Biochemist: A tyrosine sits in a loop of our target, a DUF4160 domain-containing protein, at a site made of loops and strands. The binder is a helical minibinder of 87 residues.

The target sequence is MPPVAREGVFEFRVYAHEAAYEPPHVHVVFGGEQVRINLNSGEFMEKPPPGKEGAIREAFARHAAEIRRKWDEIHGARRRREGS

The starting binder is MSKISLFKRILKSKKFRKFYRKYRRFIEKQLRKYNSDKSFKELAFQIRRLLVRNRDEEGAEVFEELMSDFQREWEEIERRLRRAASQ

A model of the two together, with the target as the first chain:
């Protein structure tokens, strides 16, 4: 699947399949590395490489709404938990 | 059954078999290195990283489906364990 957003070296990817109980998340792919961000909390699900955390957070913040819209488009039914 | 044992079984499933064979040396090295429930998340991280580094988009997509299947199965096991512990 193509990334749902790009900024510099960062690609943001959302996959069609996620575990039913896992929170909504995005995969951040950069330079042969990957970490995931929880879309509800904004927190990293894996530790980013040293020196990359700030840049990833900044890029994510700029694209967060677009990433969430794409996640919702792909996964639809899971959005019911947003109001809880 | 332990979380790591279930994960190792699912990695060898038909769905992922061609990718397991394609990257067999690396995957088996990680399975030996990360072989406890405490290290499960690191094992999953290393396999994701492998697929990204090789630009194997099909493998990455199948792996996330595999992770979804794994989490569903593990959640069911965990429910049964919690229920048994409350008796």
């Amino acid at each position: 699947m193509p990334p749902v957003a790009r900024e510099g070296v960062f690609e943001f990817r959302v996959y069609a399949h996620e575990a039913a109980y896992e929170p909504p998340h995005v995969h951040v792919v950069f330079g042969g590395e990957q970490v995931r961000i929880n879309l509800n909390s904004g927190e990293f699900m894996e530790k980013p490489p040293p020196g990359k955390e700030g840049a990833i957070r900044e890029a994510f913040a700029r694209h967060a709404a677009e990433i969430r819209r794409k996640w919702d488009e792909i996964h639809g039914a899971r959005r019911r938990r947003e109001g809880s | 059954m332990s979380k790591i044992s279930l994960f190792k079984r699912i990695l060898k499933s038909k769905k992922f078999r061609k990718f397991y064979r394609k990257y067999r040396r690396f995957i088996e090295k990680q399975l030996r290195k990360y072989n406890s429930d405490k290290s499960f998340k690191e094992l999953a991280f290393q396999i994701r990283r492998l697929l990204v580094r090789n630009r194997d988009e099909e493998g990455a997509e199948v792996f996330e489906e595999l992770m979804s299947d794994f989490q569903r199965e593990w959640e069911e096991i965990e429910r049964r364990l919690r229920r048994a512990a409350s008796q």

Structural biologist: Every structure and binding effect here is computed, so none should be taken as an experimental result. Binder helix 3 lies along the target around Glu33 and Gln34, while helix 4 runs past target Tyr15 and His17 to that loop tyrosine, Tyr21. Each variant is compared with the parent, the best design so far.

Biochemist: What does Gln71→Glu do in the binder?

Structural biologist: Gln71, on helix 4, rests against target Ala19. The variant underperforms in silico and has no reliable placement on the target. A new negative charge may be unwelcome near target Glu18.

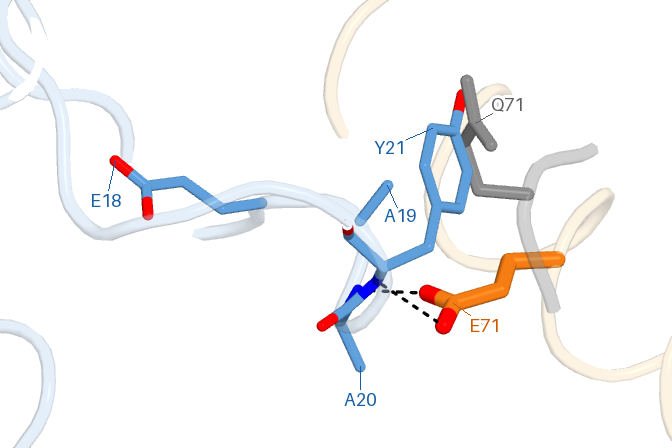
Gln71→Glu, with the old side chain gray, the new one orange, and target Glu18, Ala19, Ala20 and Tyr21 blue. Each close-up shows one of several predicted models, with close polar atoms joined by dashes; the discussion ignores those that don't recur across predictions.

Biochemist: And Glu61→Asp, on the same helix?

Structural biologist: Glu61 touches target Met1 and Tyr15. The mutation is expected to hurt. The new contacts are uncertain, but aspartate keeps the charge on a shorter side chain, which suggests a problem of reach.

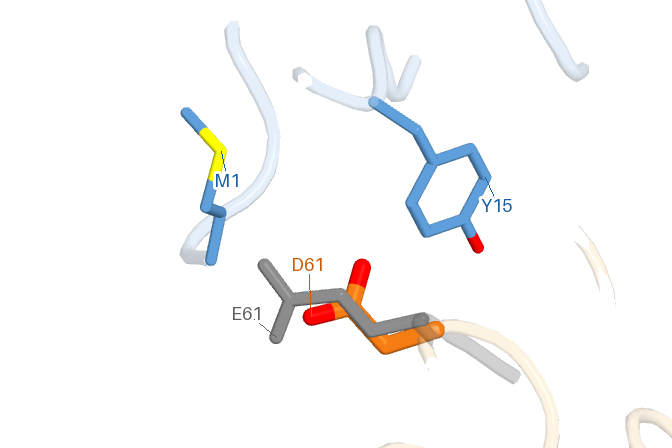
Glu61→Asp beside target Met1 and Tyr15.

Biochemist: What about Arg21→Lys?

Structural biologist: Binder Arg21 is on helix 2 and has no consistent contact with the target. The variant is predicted to bind worse. Its position on the target is unresolved, and the contacts offer no explanation.

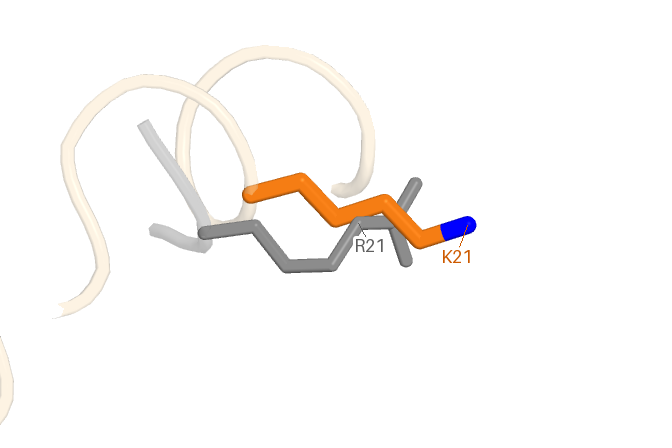
Arg21→Lys, with no target residue near enough to draw.

Biochemist: How does Glu64→Gln fare?

Structural biologist: Glu64, on helix 4, lies against target Tyr15 and His27. The modelled interaction gets weaker, with no trustworthy arrangement to inspect. Glutamine is similar in size but neutral, so the charge may matter.

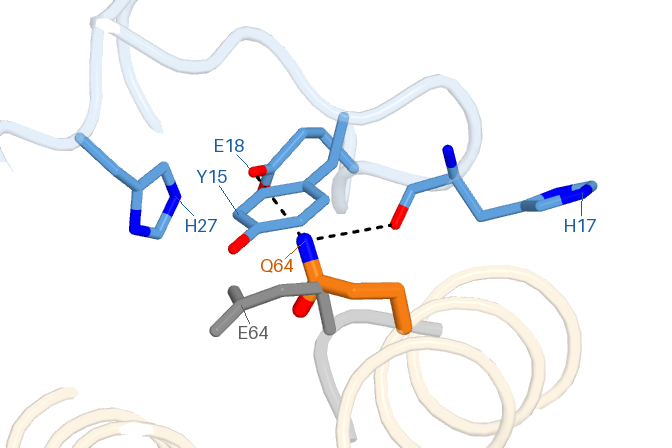
Glu64→Gln among target Tyr15, His17, Glu18 and His27.

Biochemist: What happens with Arg48→Phe, on helix 3?

Structural biologist: Arg48 meets target Gln34 and Arg36, bringing positive charges close together. Phenylalanine underperforms in silico, and its contacts cannot be assigned with confidence. Removing the repulsion may not make up for putting a rigid, nonpolar ring on a polar patch.

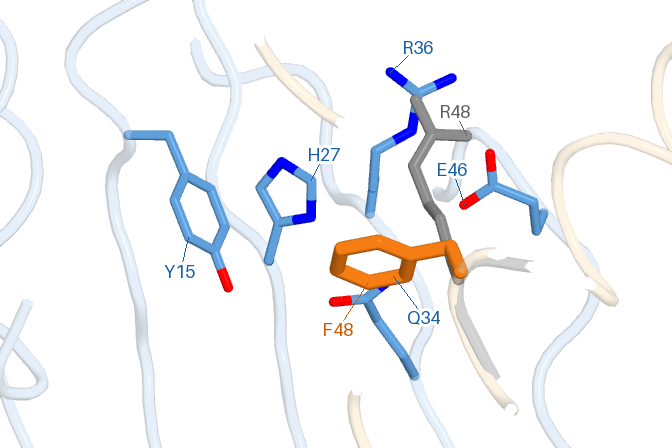
Arg48→Phe, laid onto the parent's pose, with target Tyr15, His27, Gln34, Arg36 and Glu46.

Biochemist: And Gln71→Tyr?

Structural biologist: The parent still has glutamine against target Ala19. With tyrosine, the modelled interaction gets much stronger, and this variant becomes the parent. Tyr71 keeps the Ala19 contact, leans on target Tyr21 and hydrogen-bonds to it through its own backbone. The larger side chain probably covers the loop better, without the charge that glutamate brings.

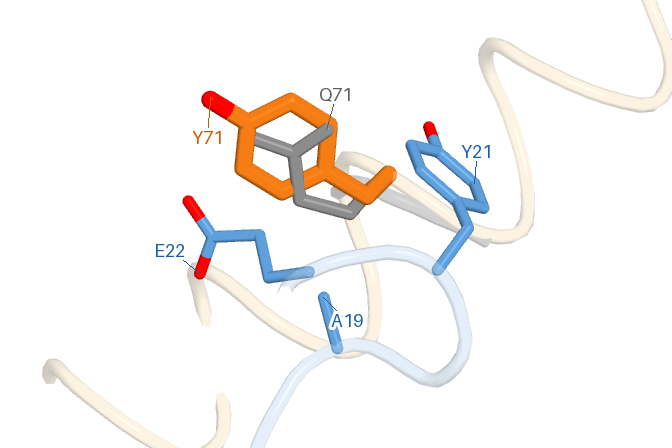
Gln71→Tyr beside target Ala19, Tyr21 and Glu22.

Biochemist: What does Phe45→His do?

Structural biologist: Phe45, on helix 3, sits against target Glu46. The mutation is expected to help and is carried forward. His45 still touches Glu46 and adds a hydrogen bond to the backbone of target Gln34. A polar ring plausibly suits an acidic neighbour better than a purely hydrophobic one.

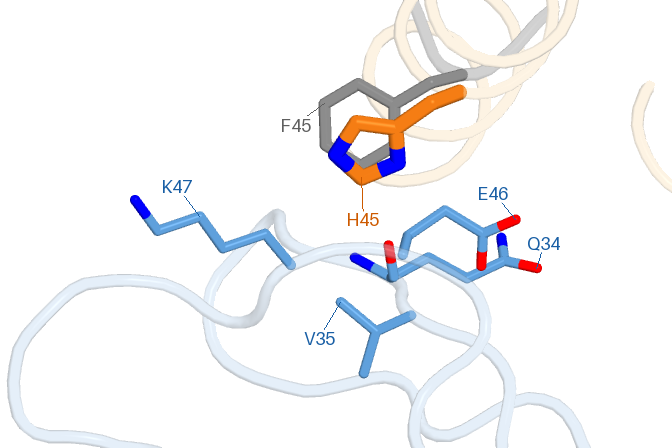
Phe45→His with target Gln34, Val35, Glu46 and Lys47.

Biochemist: How does Glu64→Gln behave in this parent?

Structural biologist: It replaces the acid beside target Tyr15 and His27, and the variant is predicted to bind far worse. No dependable complex emerges, so lost charge remains only a likely cause.

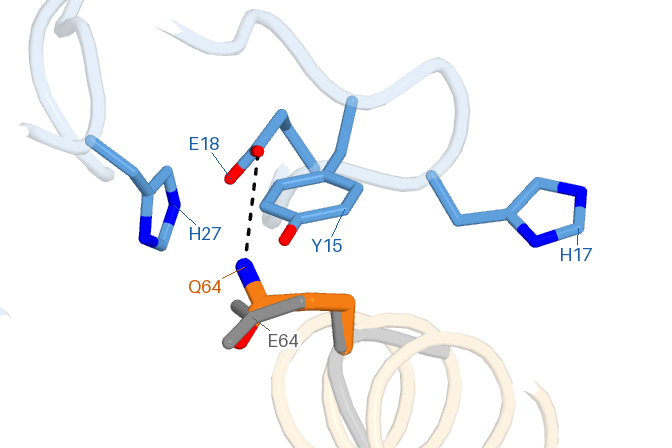
Glu64→Gln near target Tyr15, His17, Glu18 and His27.

Biochemist: What about Arg53→Pro?

Structural biologist: In the starting design, Arg53 on helix 3 touches target Gly32, hydrogen-bonds to its backbone and forms a salt bridge with target Glu33. Proline underperforms badly in silico. It only grazes Gly32, although binder Arg48 gains a backbone hydrogen bond to target Gln34 and binder Arg72 meets target Tyr21. Proline cannot replace arginine's polar interactions and, lacking a backbone amide hydrogen, may also distort the helix.

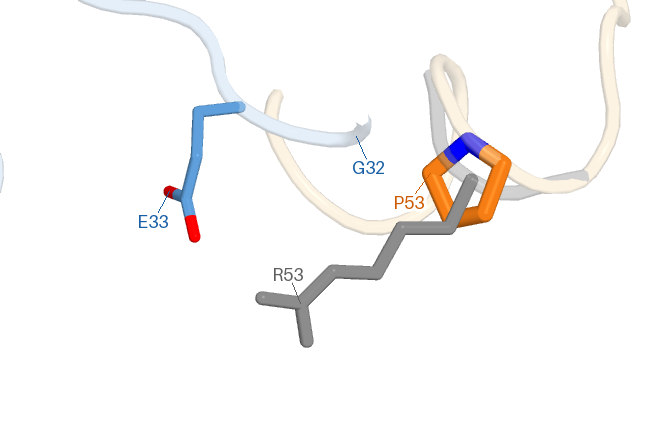
Arg53→Pro beside target Gly32 and Glu33.

Biochemist: And Ser68→Ala, on helix 4?

Structural biologist: In this parent, Ser68 touches target His17. Alanine outperforms it in silico by a wide margin, giving us a new parent. Ala68 fits against both His17 and Glu18 of the target. Farther along, binder Trp74 and Glu78 now reach target Tyr21, while Tyr71 leaves target Ala19. Alanine favors helices and has no hydroxyl to strip of water, so it may let the helix settle more snugly on the loop.

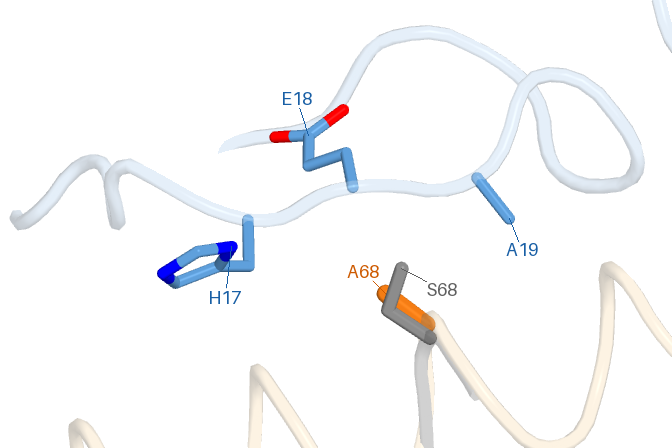
Ser68→Ala with target His17, Glu18 and Ala19.

Biochemist: What comes of Glu78→Gln?

Structural biologist: Glu78, on helix 4, lies against target Tyr21 and hydrogen-bonds to it. The modelled interaction gets weaker. Gln78 makes no lasting contact, binder Trp74 loses its packing against Tyr21, and Tyr71 returns to target Ala19. A carboxylate is probably the better acceptor for the target tyrosine's hydroxyl.

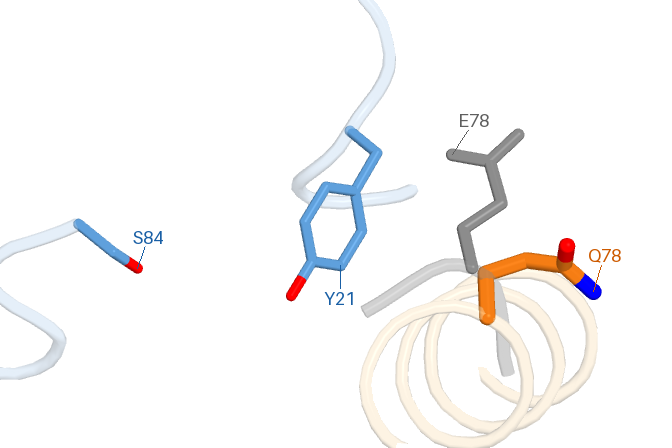
Glu78→Gln with target Tyr21 and Ser84.

Biochemist: How does this parent respond to Glu61→Asp?

Structural biologist: Here Glu61 hydrogen-bonds to the backbone of target Met1 and rests on target Tyr15. The mutation is expected to hurt a great deal. Asp61 keeps the Tyr15 contact but loses the hydrogen bond, which fits the idea that the acid needs glutamate's length.

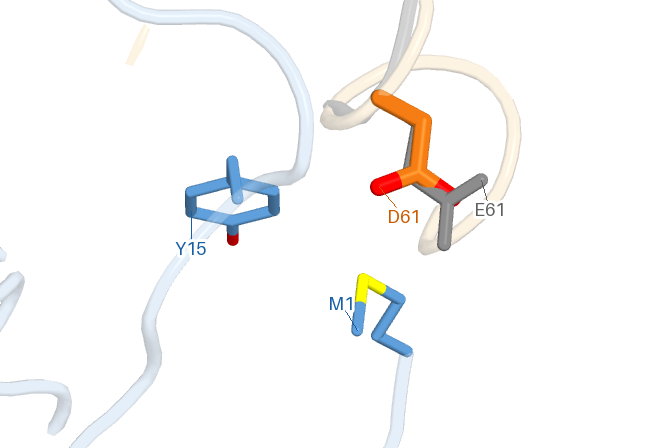
Glu61→Asp next to target Met1 and Tyr15.

Biochemist: And to Glu64→Gln?

Structural biologist: Glu64 still lies against target Tyr15 and His27. The variant is predicted to bind much worse. Gln64 keeps Tyr15 but trades His27 for target His17, touching it and hydrogen-bonding to its backbone. Since glutamine fares poorly in every parent tried, an acid beside His27 seems more valuable than that new bond.

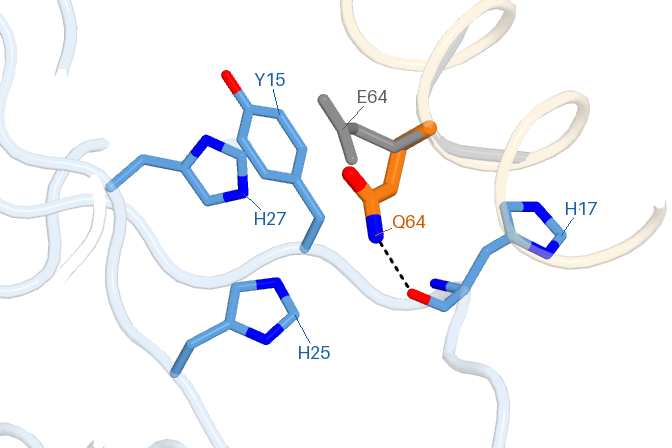
Glu64→Gln among target Tyr15, His17, His25 and His27.

Biochemist: What does Val52→Ala do on helix 3?

Structural biologist: Val52 nestles against target Val29, Gly32 and Gln34. Predicted binding is about the same, and the parent stays. Ala52 touches target Gly32 and Glu33. Meanwhile binder Arg48 gains a backbone hydrogen bond to Gln34, and Arg53 stops packing against Gly32. These gains and losses may roughly cancel.

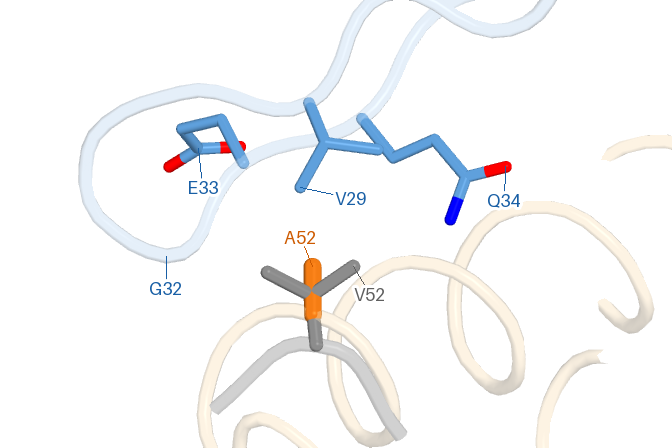
Val52→Ala with target Val29, Gly32, Glu33 and Gln34.

Biochemist: And Arg83→Lys?

Structural biologist: Arg83, near the end of helix 4, has no persistent partner on the target. The modelled interaction is essentially unchanged, so arginine stays. Lysine finds no partner either, and presumably just preserves a charge outside the interface.

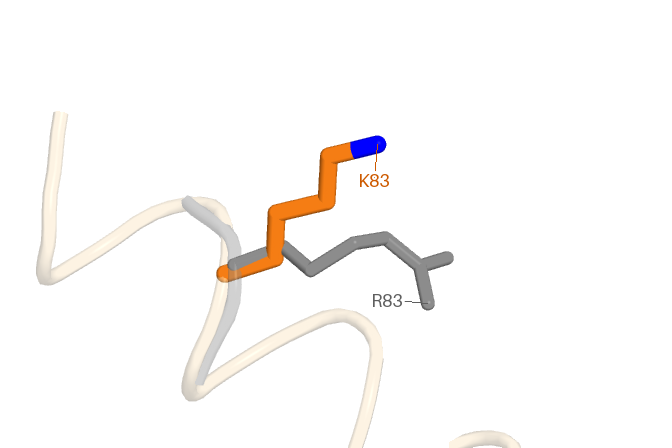
Arg83→Lys, with no target residue close enough to show.

Biochemist: What about Tyr71→Phe?

Structural biologist: Tyr71 now sits against target Tyr21 and Glu22. Phenylalanine underperforms sharply in silico. Its ring touches both and target Ala19 too, but binder Ala68 loses target Glu18, and Glu78 no longer packs against Tyr21. Only the hydroxyl differs, so it may help seat the helix, though the contacts do not show how.

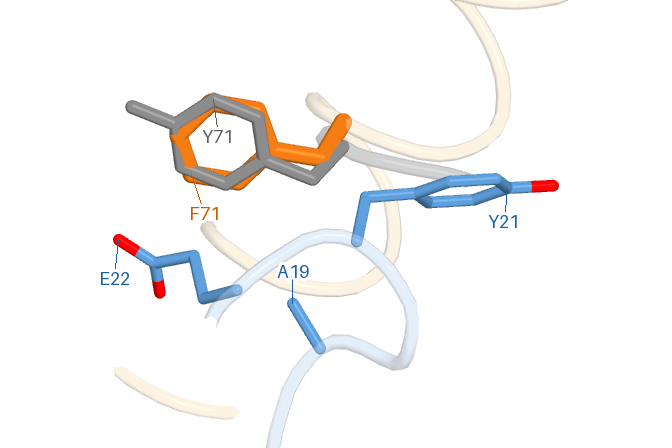
Tyr71→Phe beside target Ala19, Tyr21 and Glu22.

Biochemist: Next door on helix 4, how does Arg72→Phe fare?

Structural biologist: Arg72 hydrogen-bonds to the backbone of target Glu18. The modelled interaction gets far weaker. Phe72 merely brushes target Tyr21, binder Ala68 loses target His17 and Glu18, and Tyr71 exchanges target Tyr21 for Ala19. The arginine's bond, which a phenyl ring cannot make, probably holds its neighbours in register with the loop.

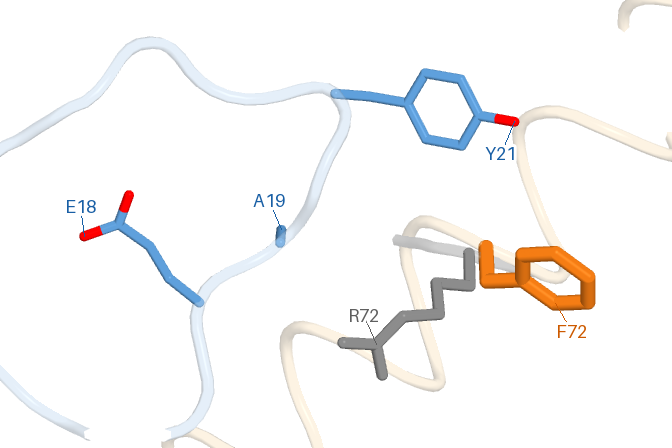
Arg72→Phe with target Glu18, Ala19 and Tyr21.

Biochemist: And Trp74→Tyr?

Structural biologist: Trp74, also on helix 4, presses against target Tyr21 and hydrogen-bonds to it. The mutation is expected to hurt. Tyr74 has no stable contact, binder Glu78 loses both its bond and its packing with Tyr21, and Tyr71 regains target Ala19. Trp74 and Glu78 appear to support each other, since changing either loosens the other.

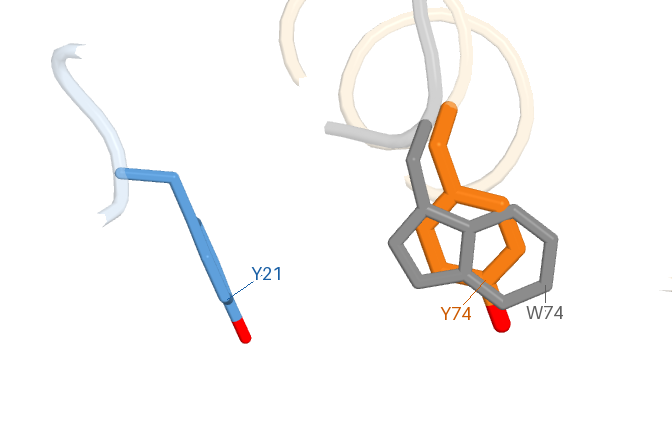
Trp74→Tyr beside target Tyr21.

Biochemist: Which design comes out best overall?

Structural biologist: The one carrying Phe45→His + Ser68→Ala + Gln71→Tyr. It is predicted to bind far better than the start, and its interface is modelled with confidence.

Its sequence is MSKISLFKRILKSKKFRKFYRKYRRFIEKQLRKYNSDKSFKELAHQIRRLLVRNRDEEGAEVFEELMADFYREWEEIERRLRRAASQ

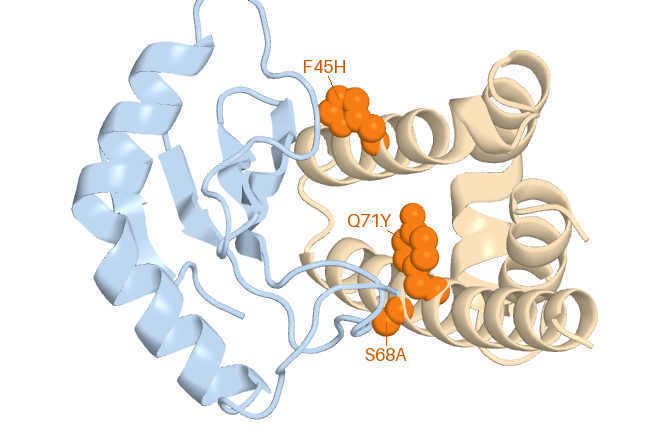
The whole final complex, with the target pale blue, the binder pale orange and the side chains that differ from the start as orange spheres.

Biochemist: So what does this target want from a binder?

Structural biologist: The predictions favor a helix that surrounds target Tyr21 with tyrosine at binder position 71, tryptophan at 74 and glutamate at 78. Beside target His17 and Glu18, they favor a small alanine at 68 and an arginine at 72 that bonds to the loop's backbone. Around target Tyr15 they favor glutamates, apparently for length at 61 and for charge at 64.

On helix 3, they prefer histidine at 45, next to target Glu46, although its bond to target Gln34 is absent from the final model. They also favor keeping arginine at 48 and 53, while 52 accepts valine or alanine. Binder Arg49 and Glu57 form salt bridges with target Glu33 and Arg13, respectively, but no variant tests them.

The predictions argue against proline at 53, phenylalanine at 48 or 72, and glutamate at 71. They also warn against swaps that look mild: shortening Glu61, neutralizing Glu64 or Glu78, shrinking Trp74 to tyrosine, or removing the hydroxyl of Tyr71.